Side-chain swaps in a minibinder against a Roseimicrobium SCP2 domain

The target is an SCP2 sterol-binding domain-containing protein from Roseimicrobium, and the sequence used may be one domain of it.

Target sequence: MSIFDNAISAGVKMAVNQMLADIGSISQLHLDIKAKTVTATVELVGEVSPIDFQVGKYELGKKDDGVYITLKEITCSREWLQKAVQKFEPEPTIKLPDKLASAVSFAGMVQ

Starting binder, 79 residues: SRLLVNKLIEVSTYIIKNAKNPEVVKLAMVIKVVLEFAQDEGLEISDSDLKEIVEDLAEKVKDEPKEIRKKVKELKKLA

A model of the two together, with the target as the first chain:
Amino acid sequence: MSIFDNAISAGVKMAVNQMLADIGSISQLHLDIKAKTVTATVELVGEVSPIDFQVGKYELGKKDDGVYITLKEITCSREWLQKAVQKFEPEPTIKLPDKLASAVSFAGMVQ
Amino acid sequence: SRLLVNKLIEVSTYIIKNAKNPEVVKLAMVIKVVLEFAQDEGLEISDSDLKEIVEDLAEKVKDEPKEIRKKVKELKKLA
Repeated sequence: MSIFDNAISAGVKMAVNQMLADIGSISQLHLDIKAKTVTATVELVGEVSPIDFQVGKYELGKKDDGVYITLKEITCSREWLQKAVQKFEPEPTIKLPDKLASAVSFAGMVQ
Repeated sequence: SRLLVNKLIEVSTYIIKNAKNPEVVKLAMVIKVVLEFAQDEGLEISDSDLKEIVEDLAEKVKDEPKEIRKKVKELKKLA
């Protein structure tokens, strides 16, 4: 466990909650910088039970316009959603907001 | 809370300039960047997350000079 995990996880949770907007919210998120894993608990509008996600490995990539994260080995606690992810976007690549990208990249470099 | 975030940024800035342990400096840098991101976007970090951040910082500064430990102890009272 990296000393940065809690601070960065807080920032990531905040950013993802903004992206979810009125669709849902994240009640828990943990990013393990050394293992390059993510776990999260998501509450979607219209769903009775929370959905647990796991990212088995993430990768950072720098491009001319910023830093991107690719999420690999995604699993979740709902079979229909697990199948949808694997069918449509098994390894999504997302641009990180610049300041969050800086924190994640720095922590990965110096851990 | 906005007060705690502002104070934590101030203390993290002080730690960056004054801490002896480079690991403490690195932690303070990350905390400052994340909190400034939250302020710039007008977003809030939960009180429970802020408390965890302050507790990690307090643990990491145990061997730092008295002034740093005092500032972090003051943060814990706000959290």

All structures and binding outcomes described here are computational predictions, and none comes from an experiment.

Trial 1 applies E44R/D56E to the starting binder, the initial parent sequence, and the variant ranks far worse. In the parent, loop residue E44 only grazes target M14, while D56 in helix 3 forms a hydrogen bond with target N6. The variant cannot be placed reliably on the target. A longer acid may overshoot N6, but the charge reversal at position 44 could also be responsible.

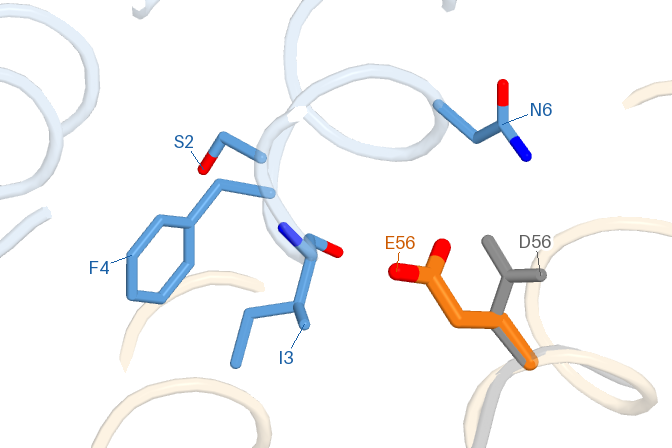
D56E overlaid on the parent's pose near target I3, F4 and N6, with the old side chain gray, the new one orange and target residues blue. Only one of the repeated predictions is pictured each time, with dashes for its possible hydrogen bonds; some don't hold up in repeat predictions, and the text doesn't count them.

Trial 2 makes the swap I45Y, which is expected to give a much weaker binder. I45 sits in the loop, in marginal contact with target A10 and M14. No dependable binding mode emerges with tyrosine, whose larger ring may not fit between the loop and the target.

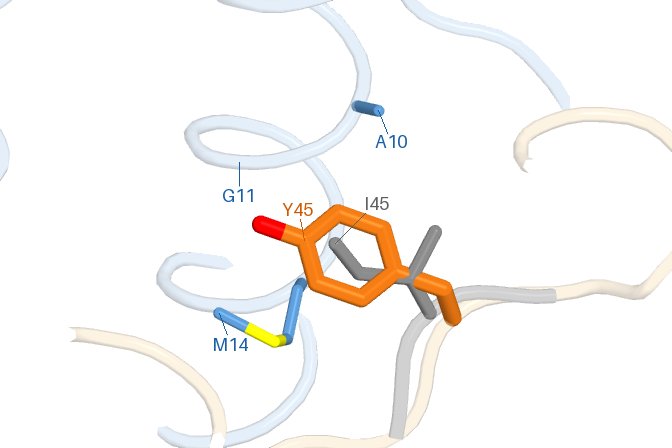
I45Y overlaid on the parent's pose beside target A10, G11 and M14.

In trial 3, V34A/E44D ranks far below the parent sequence. Binder V34, in helix 2, lightly brushes target A7, I8, G11 and A103, and the variant's position is uncertain. Alanine may leave a gap over this patch of mostly small, nonpolar residues, although the shorter acid at position 44 is not excluded as a cause.

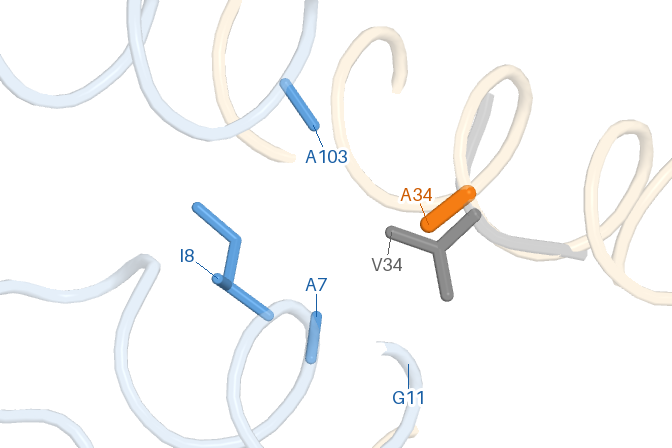
V34A overlaid on the parent's pose among target A7, I8, G11 and A103.

Trial 4 combines K26L/E44F and ranks much worse. K26, in helix 2, rests against target F4, F106 and V110. Leucine might seem suited to these hydrophobic neighbors, yet the predicted complex is unreliable. The reach or charge of lysine may matter, though this trial cannot separate its loss from the loop swap.

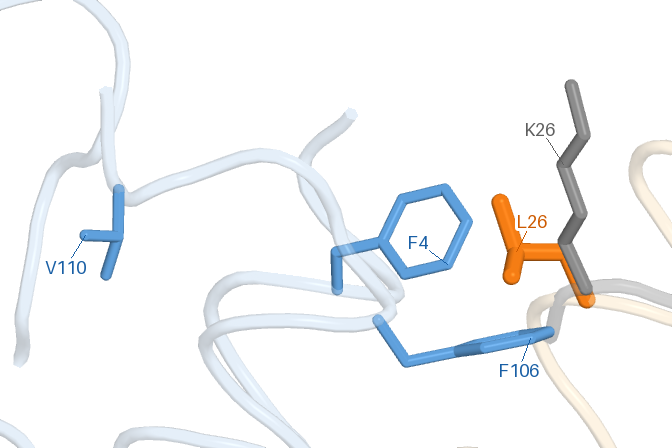
K26L with target F4, F106 and V110.

The V30A/E36R variant of trial 5 is expected to be a far weaker binder. Both positions are in helix 2, where V30 nestles against target F4, I8 and F106, and E36 lies just within reach of target K99. The variant has no well-defined placement. Alanine would reduce hydrophobic packing and arginine would bring like charge near K99, so either swap could hurt.

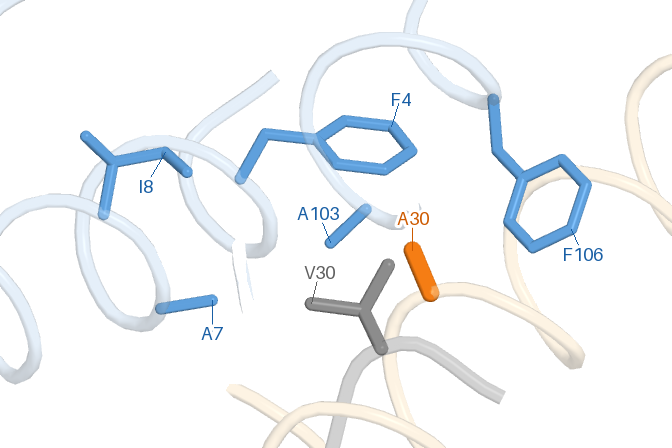
V30A with target F4, A7, I8, A103 and F106.

Trial 6 tests E36S alone, and it ranks far worse. The slight contact of binder E36 with target K99 hardly explains why the binding mode becomes uncertain. Since both serine and arginine remove the negative charge, longer-range attraction to K99 is a plausible factor.

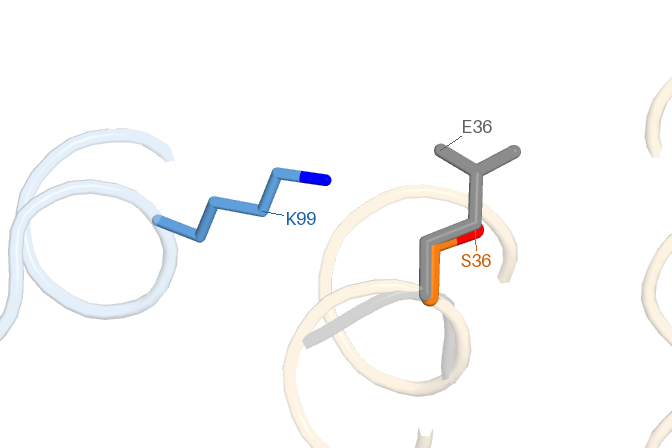
E36S overlaid on the parent's pose near target K99.

With K26F in trial 7, the design is expected to bind much more weakly. An aromatic ring is offered to target F4, F106 and V110, but no trustworthy complex results. This single swap suggests that position 26 needs a flexible chain with a basic tip more than added hydrophobic surface.

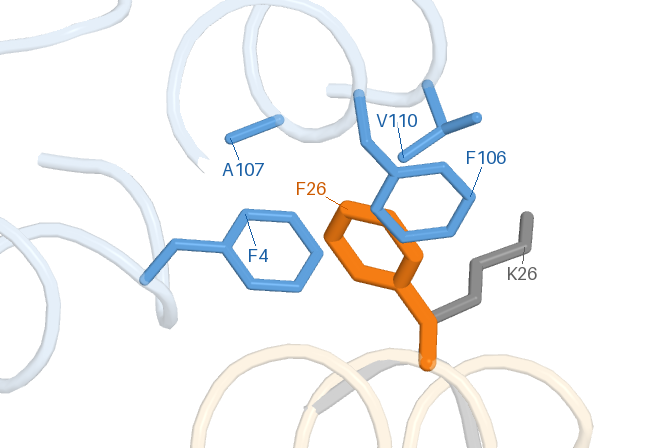
K26F overlaid on the parent's pose beside target F4, F106, A107 and V110.

Trial 8 pairs K26W/D49M, and the result ranks well below the parent sequence, by a large margin. Binder D49, in helix 3, contacts target A10 and forms a salt bridge with target K13. Methionine cannot make that bridge, and tryptophan places another rigid ring at position 26. The variant is not docked with any certainty, and the two effects cannot be separated.

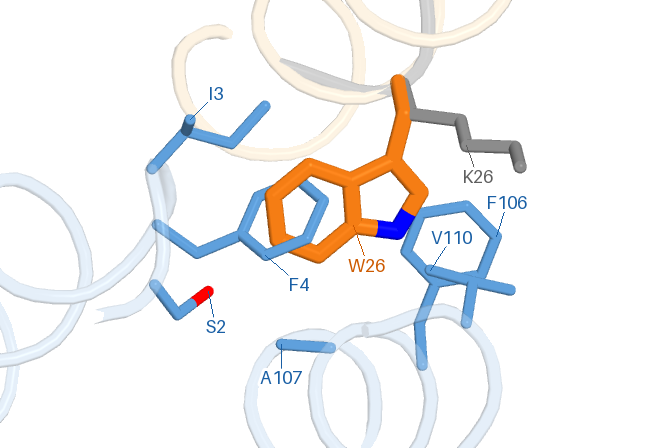
K26W overlaid on the parent's pose near target F4, F106, A107 and V110.

Trial 9 introduces F37I/D56N, which ranks far worse. F37, in helix 2, lies against target M14, A15, P97 and K99, a spread that isoleucine may be too small to cover. Asparagine could in principle keep the hydrogen bond to target N6, but it lacks the charge of D56. No reliable structure is available to tell these possibilities apart.

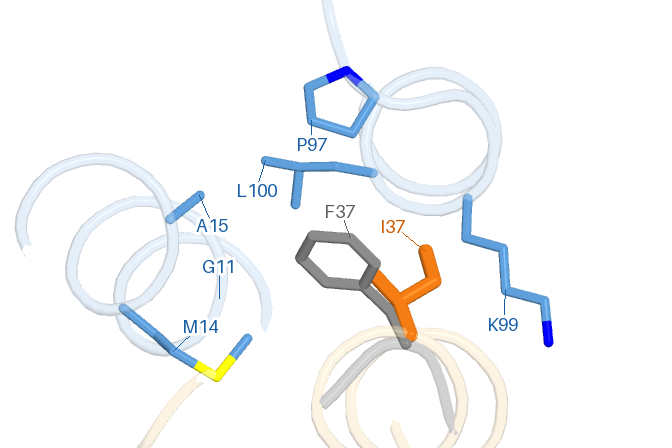
F37I overlaid on the parent's pose among target M14, A15, P97 and K99.

In trial 10, D40T is expected to yield a much weaker binder. D40, in helix 2, forms a salt bridge with target K99 that neutral threonine cannot reproduce, and the variant's placement is doubtful. As with position 36, removing negative charge near this lysine appears costly.

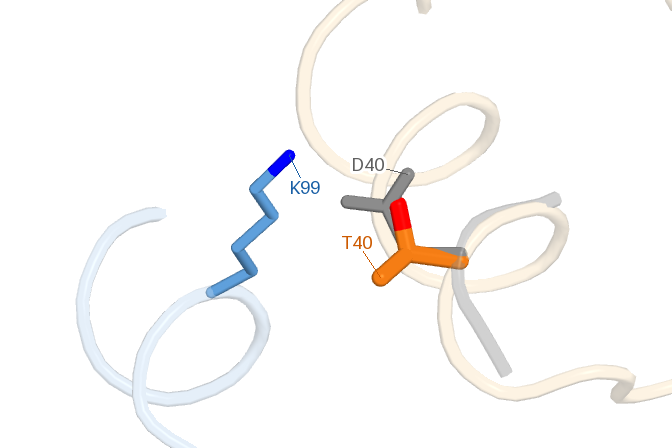
D40T overlaid on the parent's pose near target K99.

Trial 11 makes K26R/E44F, which ranks far better and becomes the parent sequence. R26 keeps the contact with target F4 and, in place of lysine's packing against F106 and V110, forms hydrogen bonds to the backbone of target F106 and A107. Nearby, binder M29 now meets target F106, and binder V30 gains target A103 and A107. F44, like the glutamate before it, only skims target M14.

This variant differs from that of trial 4 only in having arginine instead of leucine, so position 26 accounts for the gap between them. The guanidinium group probably caps exposed carbonyls where the target helix ends. Any contribution of F44 to the gain is not isolated.

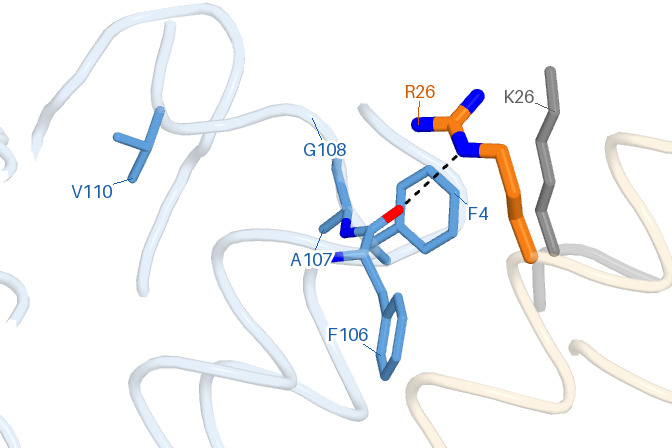
K26R with target F4, F106, A107 and G108.

Trial 12 applies R26Y to the new parent and ranks much worse. Tyrosine lacks the charged, multiple-donor tip that R26 presents to the backbone of target F106 and A107, and the complex is no longer predicted reliably. The result agrees with the other aromatic swaps at this position.

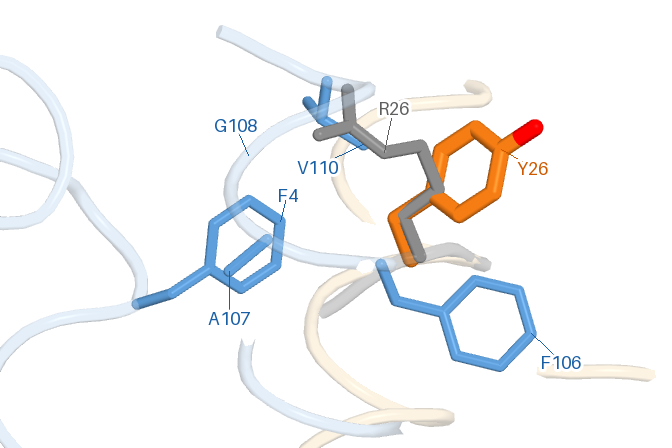
R26Y with target F4, F106, A107 and G108.

D49G, in trial 13, is expected to make a far weaker binder. Glycine removes the side chain that touches target A10 and pairs with target K13, and no clear binding mode remains. It may also loosen helix 3, but the similar outcome of the variant carrying D49M points to the lost salt bridge as a shared cause.

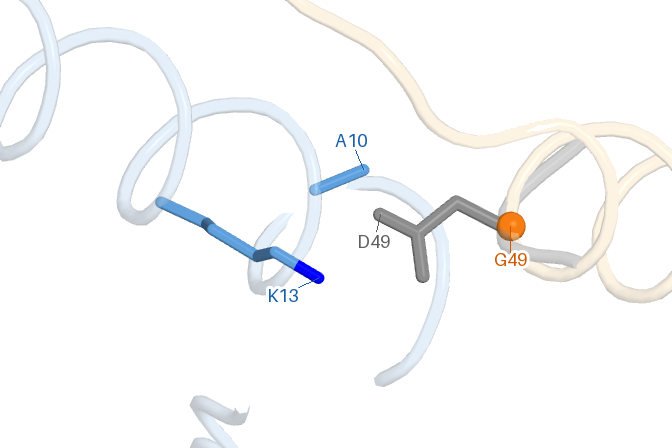
D49G overlaid on the parent's pose beside target A10 and K13.

Trial 14 tests M29S, which ranks far below the parent sequence. In helix 2, M29 leans on target F106, whereas the serine variant cannot be positioned with confidence. Serine is probably too short to cover the ring.

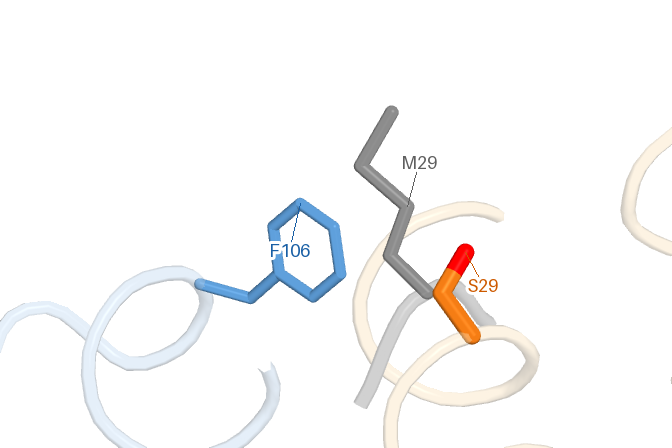
M29S beside target F106.

In trial 15, V33E ranks better and is carried forward as the parent sequence. V33, in helix 2, contacts target K99, A103 and F106. Glutamate retains A103 and F106, adds target S102 and forms a salt bridge with K99. Its methylene groups seem to preserve the packing while its carboxylate meets the lysine. Binder V34 also settles against target G11, and binder E36 against K99. The salt bridge from binder D40 to K99 is lost, so the improvement comes with a rearrangement of the acids around that lysine.

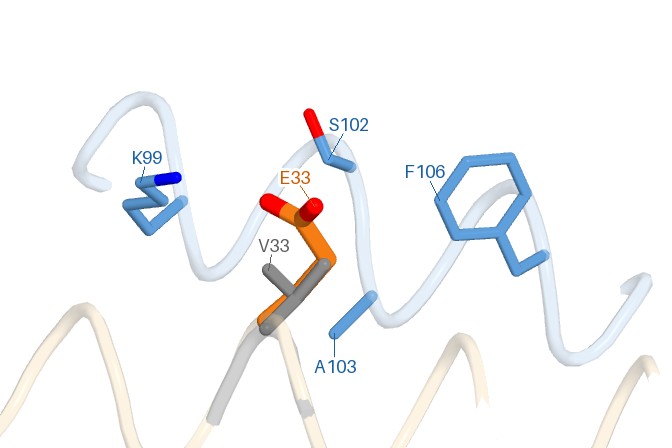
V33E with target K99, S102, A103 and F106.

Trial 16 makes M29Q, which ranks about the same, and the parent keeps methionine. Glutamine lies against target F106 much as methionine does. Together with the serine result, this suggests that length matters more here than a strictly nonpolar side chain.

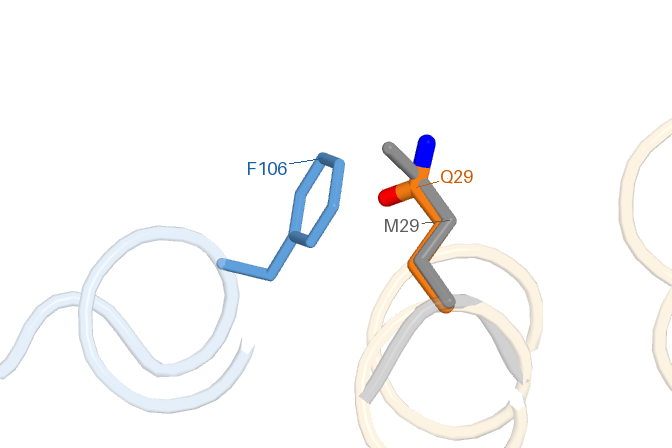
M29Q beside target F106.

F44A, in trial 17, ranks about level with the parent sequence and is not adopted. Both side chains make only glancing contact with target M14. The ring thus seems dispensable, supporting the inference that R26 supplies most of the gain in trial 11.

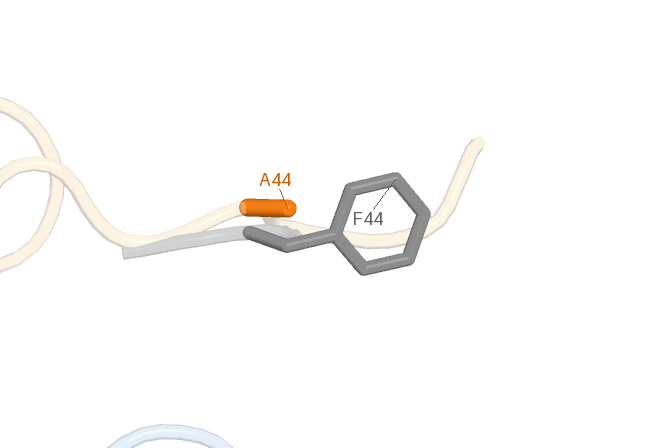
F44A, with no target residue close enough to be drawn.

The best design overall comes from trial 15. It carries K26R/V33E/E44F, has a confidently predicted interface and is expected to be a far stronger binder than the starting design.

Final binder: SRLLVNKLIEVSTYIIKNAKNPEVVRLAMVIKEVLEFAQDEGLFISDSDLKEIVEDLAEKVKDEPKEIRKKVKELKKLA

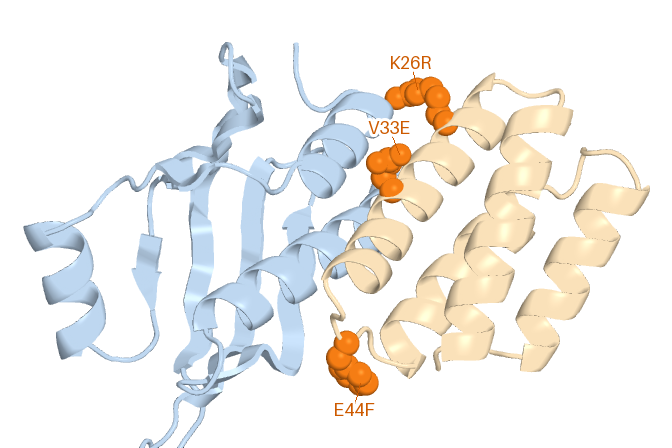
The final complex, with the target pale blue, the binder pale orange and the side chains that differ from the start as orange spheres.

For this target, the predictions favor a hydrophobic face on binder helix 2 bordered by well-placed charges. Position 26 does best with arginine, which reaches the backbone of target F106 and A107. Position 29 needs a side chain long enough to lie against target F106, such as methionine or glutamine. Binder V30, V34 and F37 cover the nonpolar surface around target F4, I8, G11 and M14, although the evidence against shrinking them comes only from paired swaps. Acids are favored near the target's lysines, with binder E33 and E36 both forming salt bridges to K99 in the final model and binder D49 pairing with K13. Binder D56 keeps its hydrogen bond to target N6, while position 44 accepts either a ring or alanine.

The predictions disfavor leucine or aromatic residues at binder position 26, serine at 29, tyrosine at 45, and removal of the acids at 36 and 49. Removing D40 is also unfavorable, though this is tested only before E33 is present.